# Designing a minibinder for a single-stranded DNA-binding protein

The target is single-stranded DNA-binding protein from Clostridiaceae.

Target sequence: MNKVIMVGRITKDSELIQLEGSTRSVIKFVLAVNRRFSKKNEERDADFISVVYWSNYGDKIQPYLLKGKLIGISGKITTRSYTGADGSKKYITEVEADNIQFLENKKENLVQENVM

Starting binder: GLYANLGGYNVVNNFDDDELDLASPRAKLAVQFALRVFRRDLRSGRDPSSGRRFSARERRAIRALIRMFERLLRRVEAAEARAAAQ

Here is the predicted structure of the unmutated complex.
Amino acid sequence: MNKVIMVGRITKDSELIQLEGSTRSVIKFVLAVNRRFSKKNEERDADFISVVYWSNYGDKIQPYLLKGKLIGISGKITTRSYTGADGSKKYITEVEADNIQFLENKKENLVQENVM
Amino acid sequence: GLYANLGGYNVVNNFDDDELDLASPRAKLAVQFALRVFRRDLRSGRDPSSGRRFSARERRAIRALIRMFERLLRRVEAAEARAAAQ
Repeated sequence: MNKVIMVGRITKDSELIQLEGSTRSVIKFVLAVNRRFSKKNEERDADFISVVYWSNYGDKIQPYLLKGKLIGISGKITTRSYTGADGSKKYITEVEADNIQFLENKKENLVQENVM
Repeated sequence: GLYANLGGYNVVNNFDDDELDLASPRAKLAVQFALRVFRRDLRSGRDPSSGRRFSARERRAIRALIRMFERLLRRVEAAEARAAAQ
């Protein structure tokens, strides 16, 4: 079993990639996950985590996955490799999301149900 | 924020009582979200990434994580209540 749970903010508007010959699409973005802990620590370090989300409804979901959104993600860590332009083997680590929830409402007093 | 990977089924919990700002609104949201995920996975009995059924050992681990995060949520709620009484 491989399970990741993260809460963070989207760093840039997500990218939608449609797959030809398929109903599936992939949404890609980078999540900023704070390293800050409960102490009165002034540090504001973050981990920047690449996220991929496979969906048949990517075109409907992507417009909500925008810079600054606070979201919760569950998924798994995956790795893949590719050959770079210089012939070297490159490795990418990504979180493959299986669930995305928006954790802020439009007003602090209103809680929306899961919109996805 | 909260994130996790501990070889297999994991929540990387960097919580330490002295290191977590339990009164932070983000702390409550993160703990509540983690609990929703664990409870969903336990109810379904399947890893949503693969569709594979969880083993008995994996289900026991999920239940233990739920208990740990329920304790943490109670501490978060107590800290929130103290801050609100100021």

All structures and binding outcomes here are computed predictions, and none has been measured.

1. We begin with G8->A and E58->L. The binder's loop residue G8 makes a backbone hydrogen bond with target M1, which E58, in helix 3, also touches. If the binder takes on both replacements, its predicted engagement with the target is impaired. No reliable bound arrangement emerges, and we cannot tell which is responsible. The starting binder remains the parent, our best design so far.

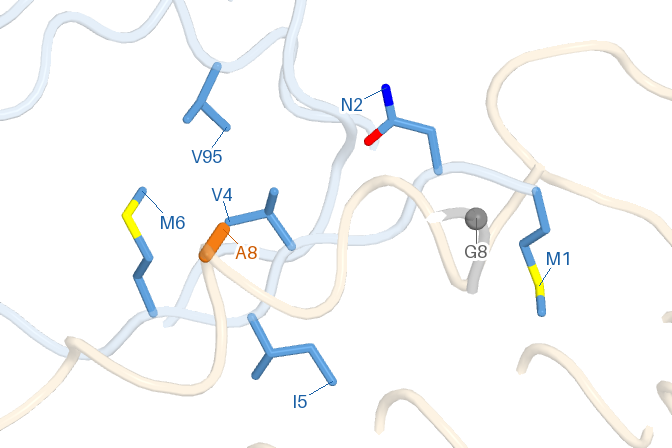
G8->A near target M1, N2 and V4, with the old residue gray, the new one orange and target residues blue. Each close-up shows one of several predicted models, with close polar atoms joined by dashes; some don't hold up in repeat predictions, and the text doesn't count them.

2. Here we examine Y3->V and F33->S. Binder Y3 has no lasting target contact, while F33, in helix 2, rests against target I5, G72, I73, Q101 and L103. Predicted binding is diminished, and the binder's placement becomes uncertain. Small, polar serine probably leaves that surface uncovered, although Y3->V may contribute.

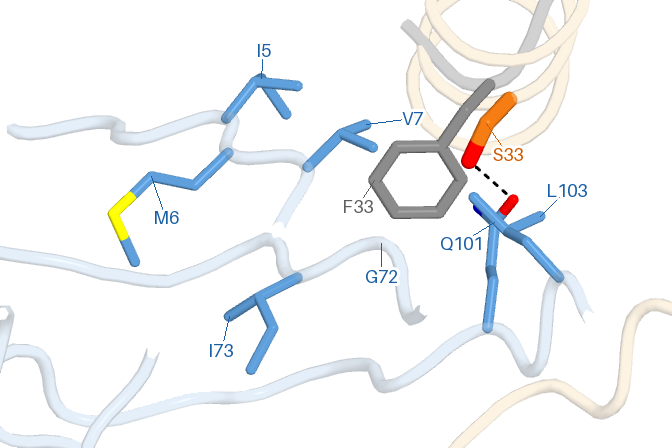
F33->S among target I5, G72, I73, Q101 and L103.

3. This step pairs E19->R with R26->P. Binder E19, in helix 1, touches target F37 and hydrogen-bonds to S38; binder R26, in helix 2, lies near the like-charged target R9. Next to the parent, the variant is predicted to bind about equally well, so we leave it. The binder shifts: R19 loses contact, P26 grazes target F37, and R40 loses its salt bridge to target D98. New packing of binder L29 against target L103 may compensate.

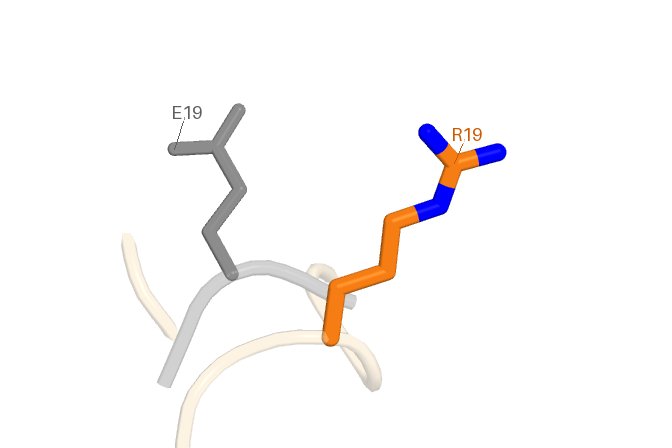
E19->R, with no target residue close enough to draw.

4. Binder A34, in helix 2, sits against target I5. A34->L is expected to render the binder less potent at binding than the parent. The variant finds no dependable position, which suggests that there is room here for a methyl group but not for leucine.

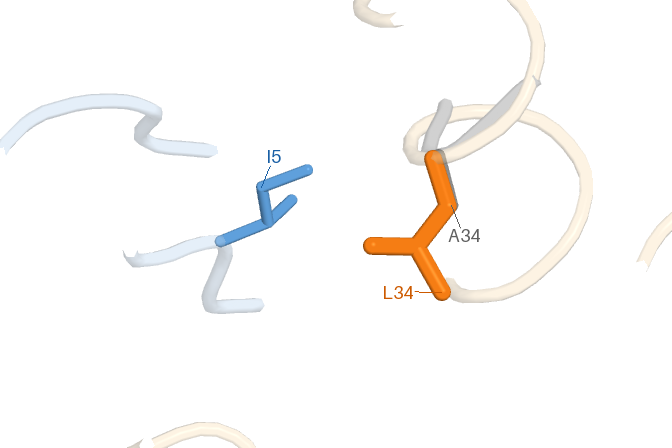
A34->L beside target I5.

5. Now take A30->V, V37->N and D41->V, all in helix 2. Binder A30 touches target V7, V37 covers target I5 and S74, and D41 forms a salt bridge with target K3. With these replacements, modelled engagement is impaired, and the complex is poorly defined. A polar amide against isoleucine and a missing charge pair are both plausible causes.

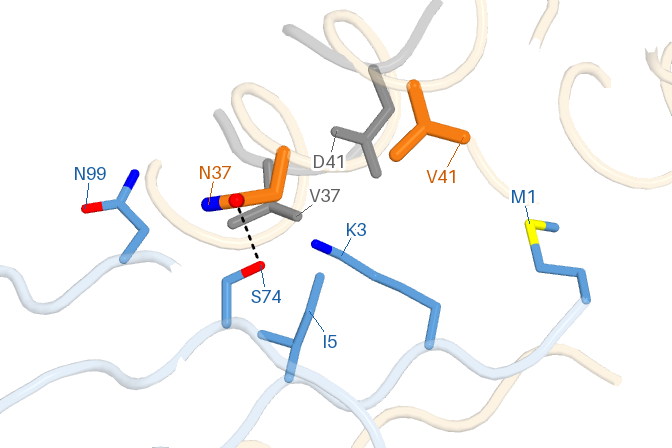
V37->N and D41->V near target K3, I5 and S74.

6. Here we examine V12->L and L20->D. The binder's loop residue V12 has no stable partner, and L20, in helix 1, only brushes target F37 and S38. Predicted binding is enhanced, and this becomes the parent. Neither new residue holds a contact, but binder D18 gains a salt bridge to target R36, while binder D21 packs against that arginine and hydrogen-bonds to the target's S38 backbone. The benefit seems indirect, perhaps from a better-seated acidic helix 1.

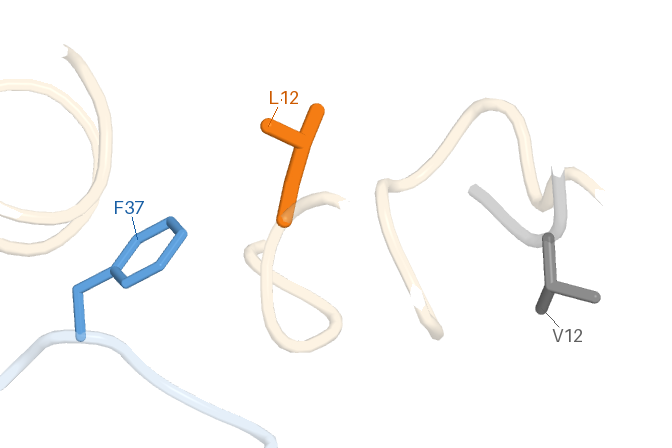
V12->L near target F37.

7. Next come A27->I and R40->K, in helix 2. Binder A27 lies against target F37, and R40 just reaches target N99. Beside the parent, this variant is computed to bind about as well and is not kept. Both positions lose contact as the binder moves. Its N-terminus gains backbone hydrogen bonds with target K3 and I5, possibly offsetting losses at target R35, R36 and F37.

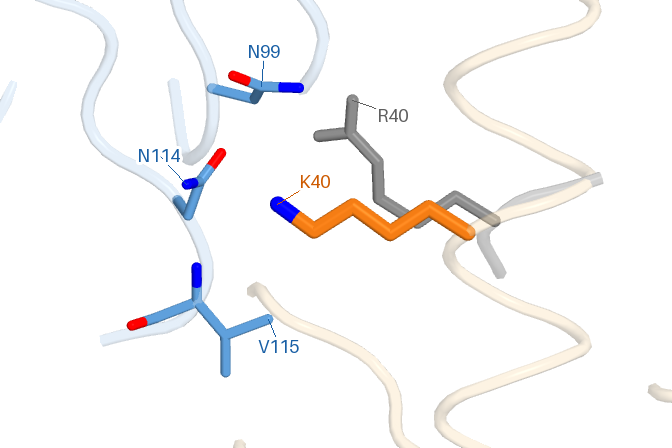
R40->K near target N99, N114 and V115.

8. Binder R26 leans on target F37 and pairs with target E42, but also sits near the target's positive R9. R26->M is predicted to make the binder more potent at binding, and we carry it forward. The binder shifts, its N14 leaves target R35, and M26 nestles against target F37 and L70. A flexible, neutral side chain plausibly suits this hydrophobic patch while removing the repulsion, outweighing the lost salt bridge.

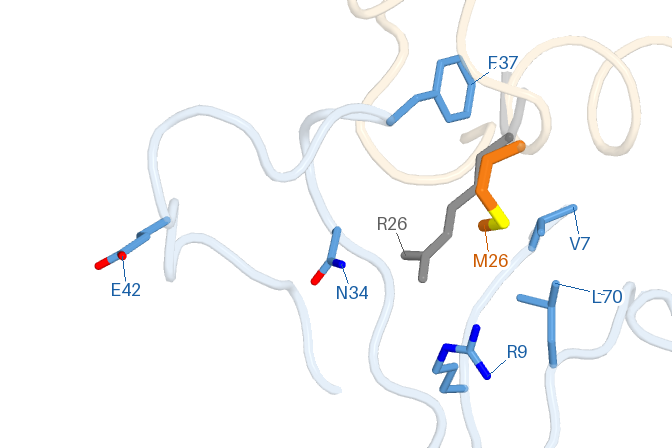
R26->M among target R9, F37, E42 and L70.

9. Consider G7->T, F33->Y and E58->W. Binder G7 skims target V7 and the stretch from V33 to F37; binder F33 covers target I5, G72, I73 and Q101; binder E58 touches target M1. If the binder adopts all three, predicted engagement is severely impaired, with no trustworthy placement. Tyrosine's hydroxyl may fit poorly, but the added bulk at the other sites could matter too.

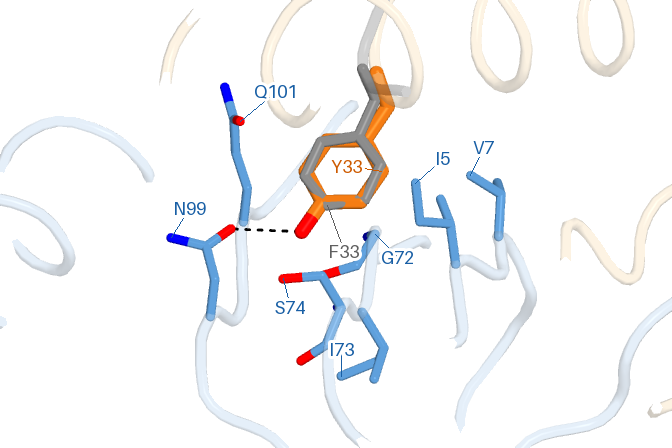
F33->Y among target I5, G72, I73 and Q101.

10. This step examines G7->S and D20->L. Binder G7 makes only glancing contacts, while D20 now forms a salt bridge with target K40. Computed binding is diminished. Neither new residue keeps a contact, and although binder F33 gains target V7, binder D18 and D21 lose their bonds to target R36 and S38, respectively. This mirrors step 6 and suggests that aspartate at 20 supports its neighbours, though neither step isolates it.

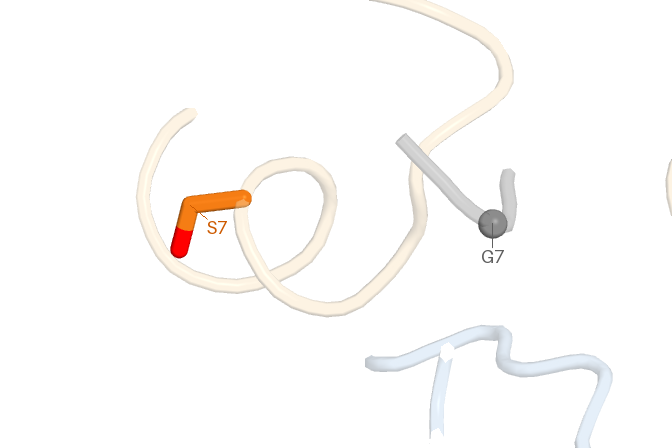
G7->S, with no target residue within drawing range.

11. Now we try D21->E. Binder D21 forms a salt bridge with target R36 and hydrogen-bonds to the target's S38 backbone. Next to the parent, the variant is expected to bind about equally well, so D21 stays. In a shifted complex, the longer glutamate keeps both links and adds hydrogen bonds to target F37 and S38. Its greater flexibility may cancel the gain.

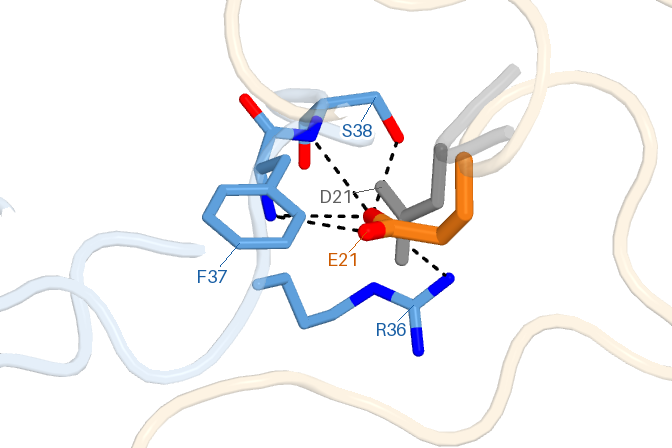
D21->E beside target R36, F37 and S38.

12. We turn to A27->I, A34->D and R36->T. Binder A27 and A34 touch target F37 and I5, respectively, and binder R36 hydrogen-bonds to target Q101. Together, the replacements are predicted to leave the binder far less potent at binding. No convincing complex forms. Burying aspartate's charge against isoleucine is a likely culprit, though it is not tested alone.

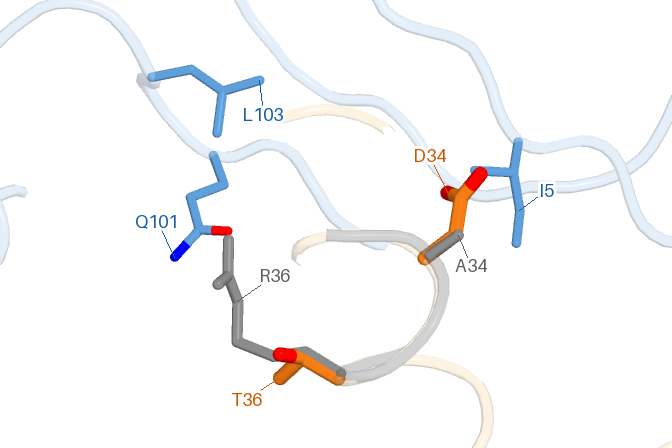
R36->T and A34->D near target I5, Q101 and L103.

13. This step combines N14->K with D21->E. The binder's loop residue N14 has no persistent contact, while D21 holds target R36 and S38. If the binder takes on both, its predicted engagement is roughly preserved, and the parent stands. K14 finds no partner, and E21 again reaches target R36, F37 and S38. Either acid seems to serve.

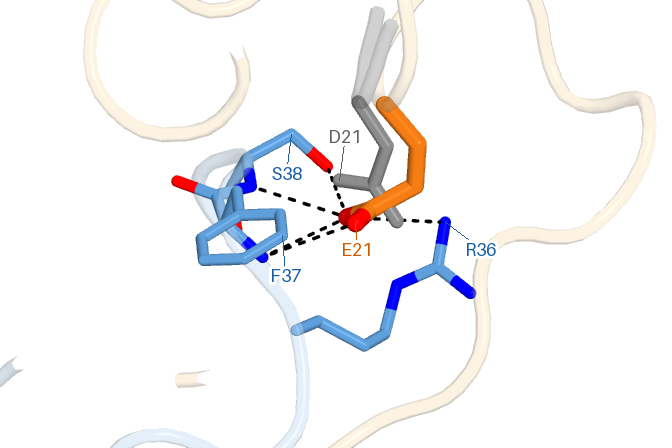
D21->E with target R36, F37 and S38.

14. Here we examine R36->Q, where the binder's arginine hydrogen-bonds to target Q101. Modelled binding is essentially unaffected, and we keep the parent. Glutamine bonds to the same partner, so the positive charge appears dispensable.

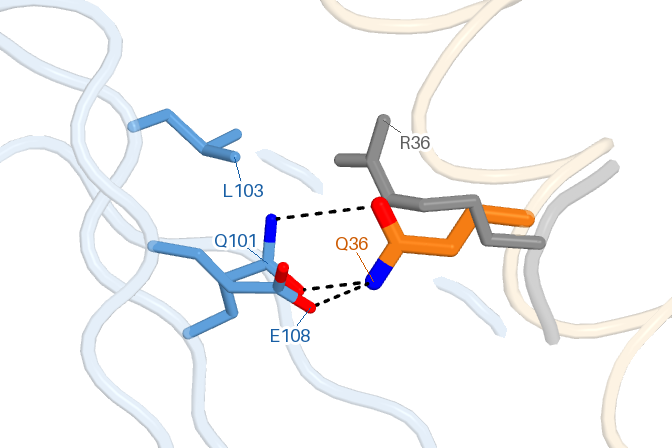
R36->Q near target Q101, L103 and E108.

15. Next is E58->R, at a binder position that touches target M1. Compared with the parent, this variant is predicted to bind worse. R58 still meets that methionine, but the binder shifts, and its I62 and R40 lose their packing against target M1 and N99, respectively. The charge reversal may disturb how the helices sit.

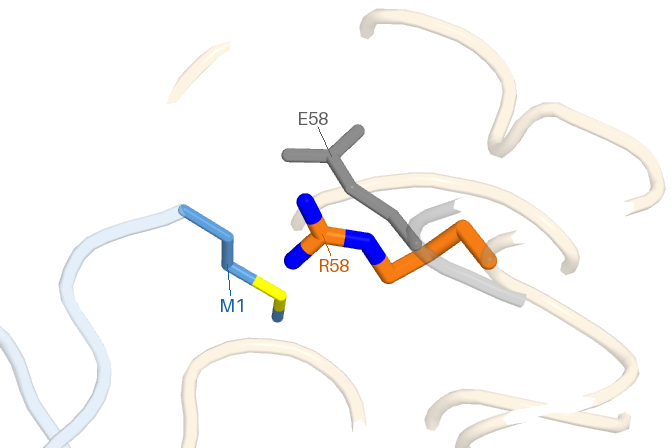
E58->R beside target M1.

16. Take A30->M with F33->G. Binder A30 touches target V7 and F37, and F33 lies over target I5, G72, I73 and Q101. The pair is expected to render the binder much less potent at binding, and its position becomes unclear. Glycine removes the ring and tends to destabilize helices, making it the likelier cause, though methionine may contribute.

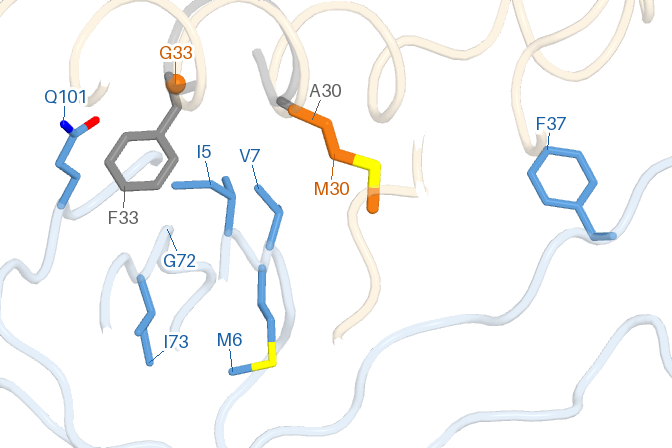
F33->G and A30->M among target I5, V7, F37 and Q101.

17. Now come N14->K, A30->L and M68->Q. Of these binder residues, only A30 consistently touches the target, at V7 and F37. If the binder takes on all three, its predicted engagement is enhanced, and this becomes the parent. L30 keeps both partners, K14 grazes target N34, R35 and R36, and Q68, in helix 3, stays clear. The binder shifts, bringing its strand residue Y9 against target K3 and I5, and its N10 backbone into a hydrogen bond with target K3. Leucine may fill the hydrophobic space better, but the credit belongs to the group.

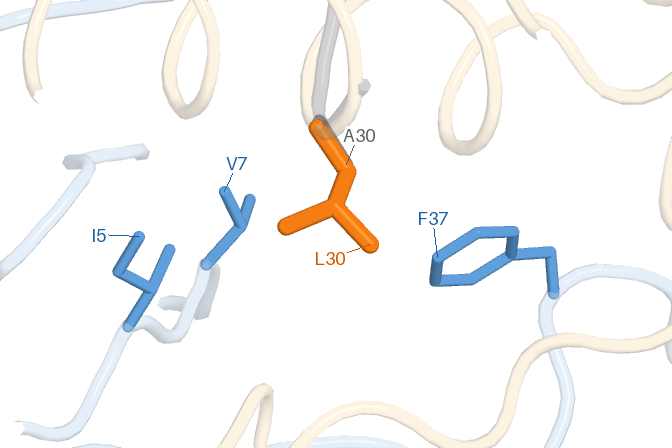
A30->L near target I5, V7 and F37.

18. Here we examine E77->R, at a position in the binder's helix 3 with no regular target contact. Predicted binding is about unchanged, so the parent stays. Arginine finds no partner either, which probably explains why the charge matters little.

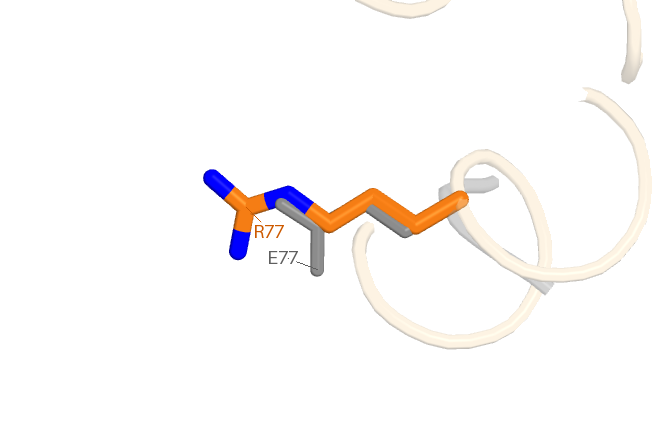
E77->R, with no target residue near enough to show.

19. This step pairs Y3->L, in the binder's N-terminal loop, with L65->N, in helix 3. Neither old residue maintains a target contact. Next to the parent, the variant is predicted to bind far better, and we keep both replacements. Neither new residue maintains one either, so the contacts do not explain the gain.

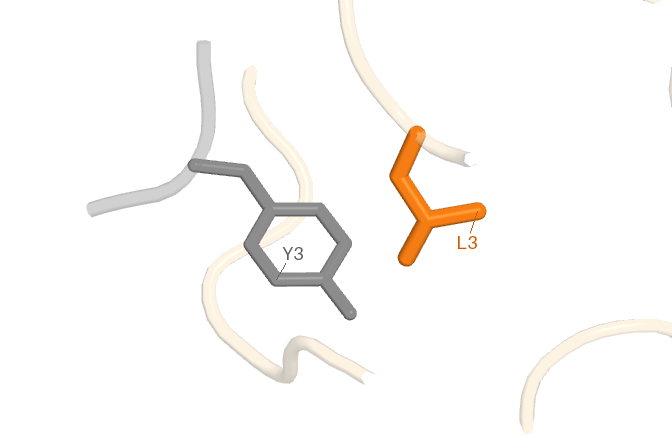
Y3->L, with no target residue close enough to draw.

The best design overall comes from step 19. It carries Y3->L, V12->L, N14->K, L20->D, R26->M, A30->L, L65->N and M68->Q, has a confidently modelled interface, and is predicted to bind far better than the starting binder.

Final binder: GLLANLGGYNVLNKFDDDEDDLASPMAKLLVQFALRVFRRDLRSGRDPSSGRRFSARERRAIRANIRQFERLLRRVEAAEARAAAQ

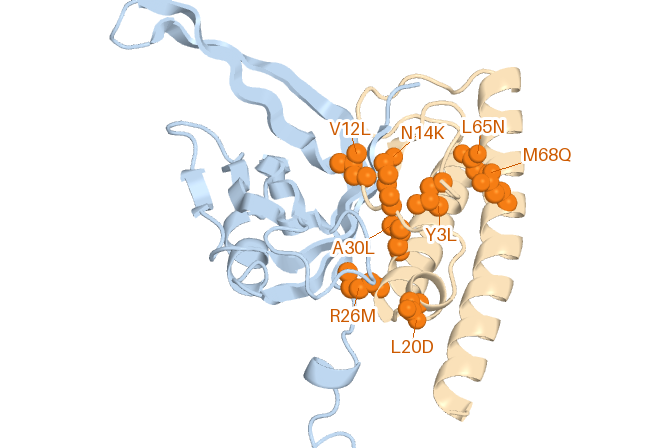
The whole final complex, with the target pale blue, the binder pale orange and side chains that differ from the start as orange spheres.

So what does this target want? The predictions favor a hydrophobic face on the binder's helix 2: phenylalanine at 33, a small alanine at 34, and V37 and F38, all gathered around target I5. Further along, they favor methionine at 26 against target F37 and L70, and accommodate leucine at 30 against target V7 and F37. Beside this helix, binder G8, N10 and L12 form backbone hydrogen bonds with the target strand carrying K3 and I5.

At the rim, the predictions favor polar groups: an acidic helix 1 facing the target loop around R36 and S38, with aspartate at 20 and either acid at 21, and arginine or glutamine at binder position 36 for target Q101. In the final model, binder R40 and S49 also hold target D98, and binder D47 pairs with target K3.

The predictions disfavor leucine at binder position 34 and arginine at 58. With less certainty, because the replacements come in groups, they also disfavor replacing F33, placing a charge at 34, or making 37 polar while removing the acid at 41.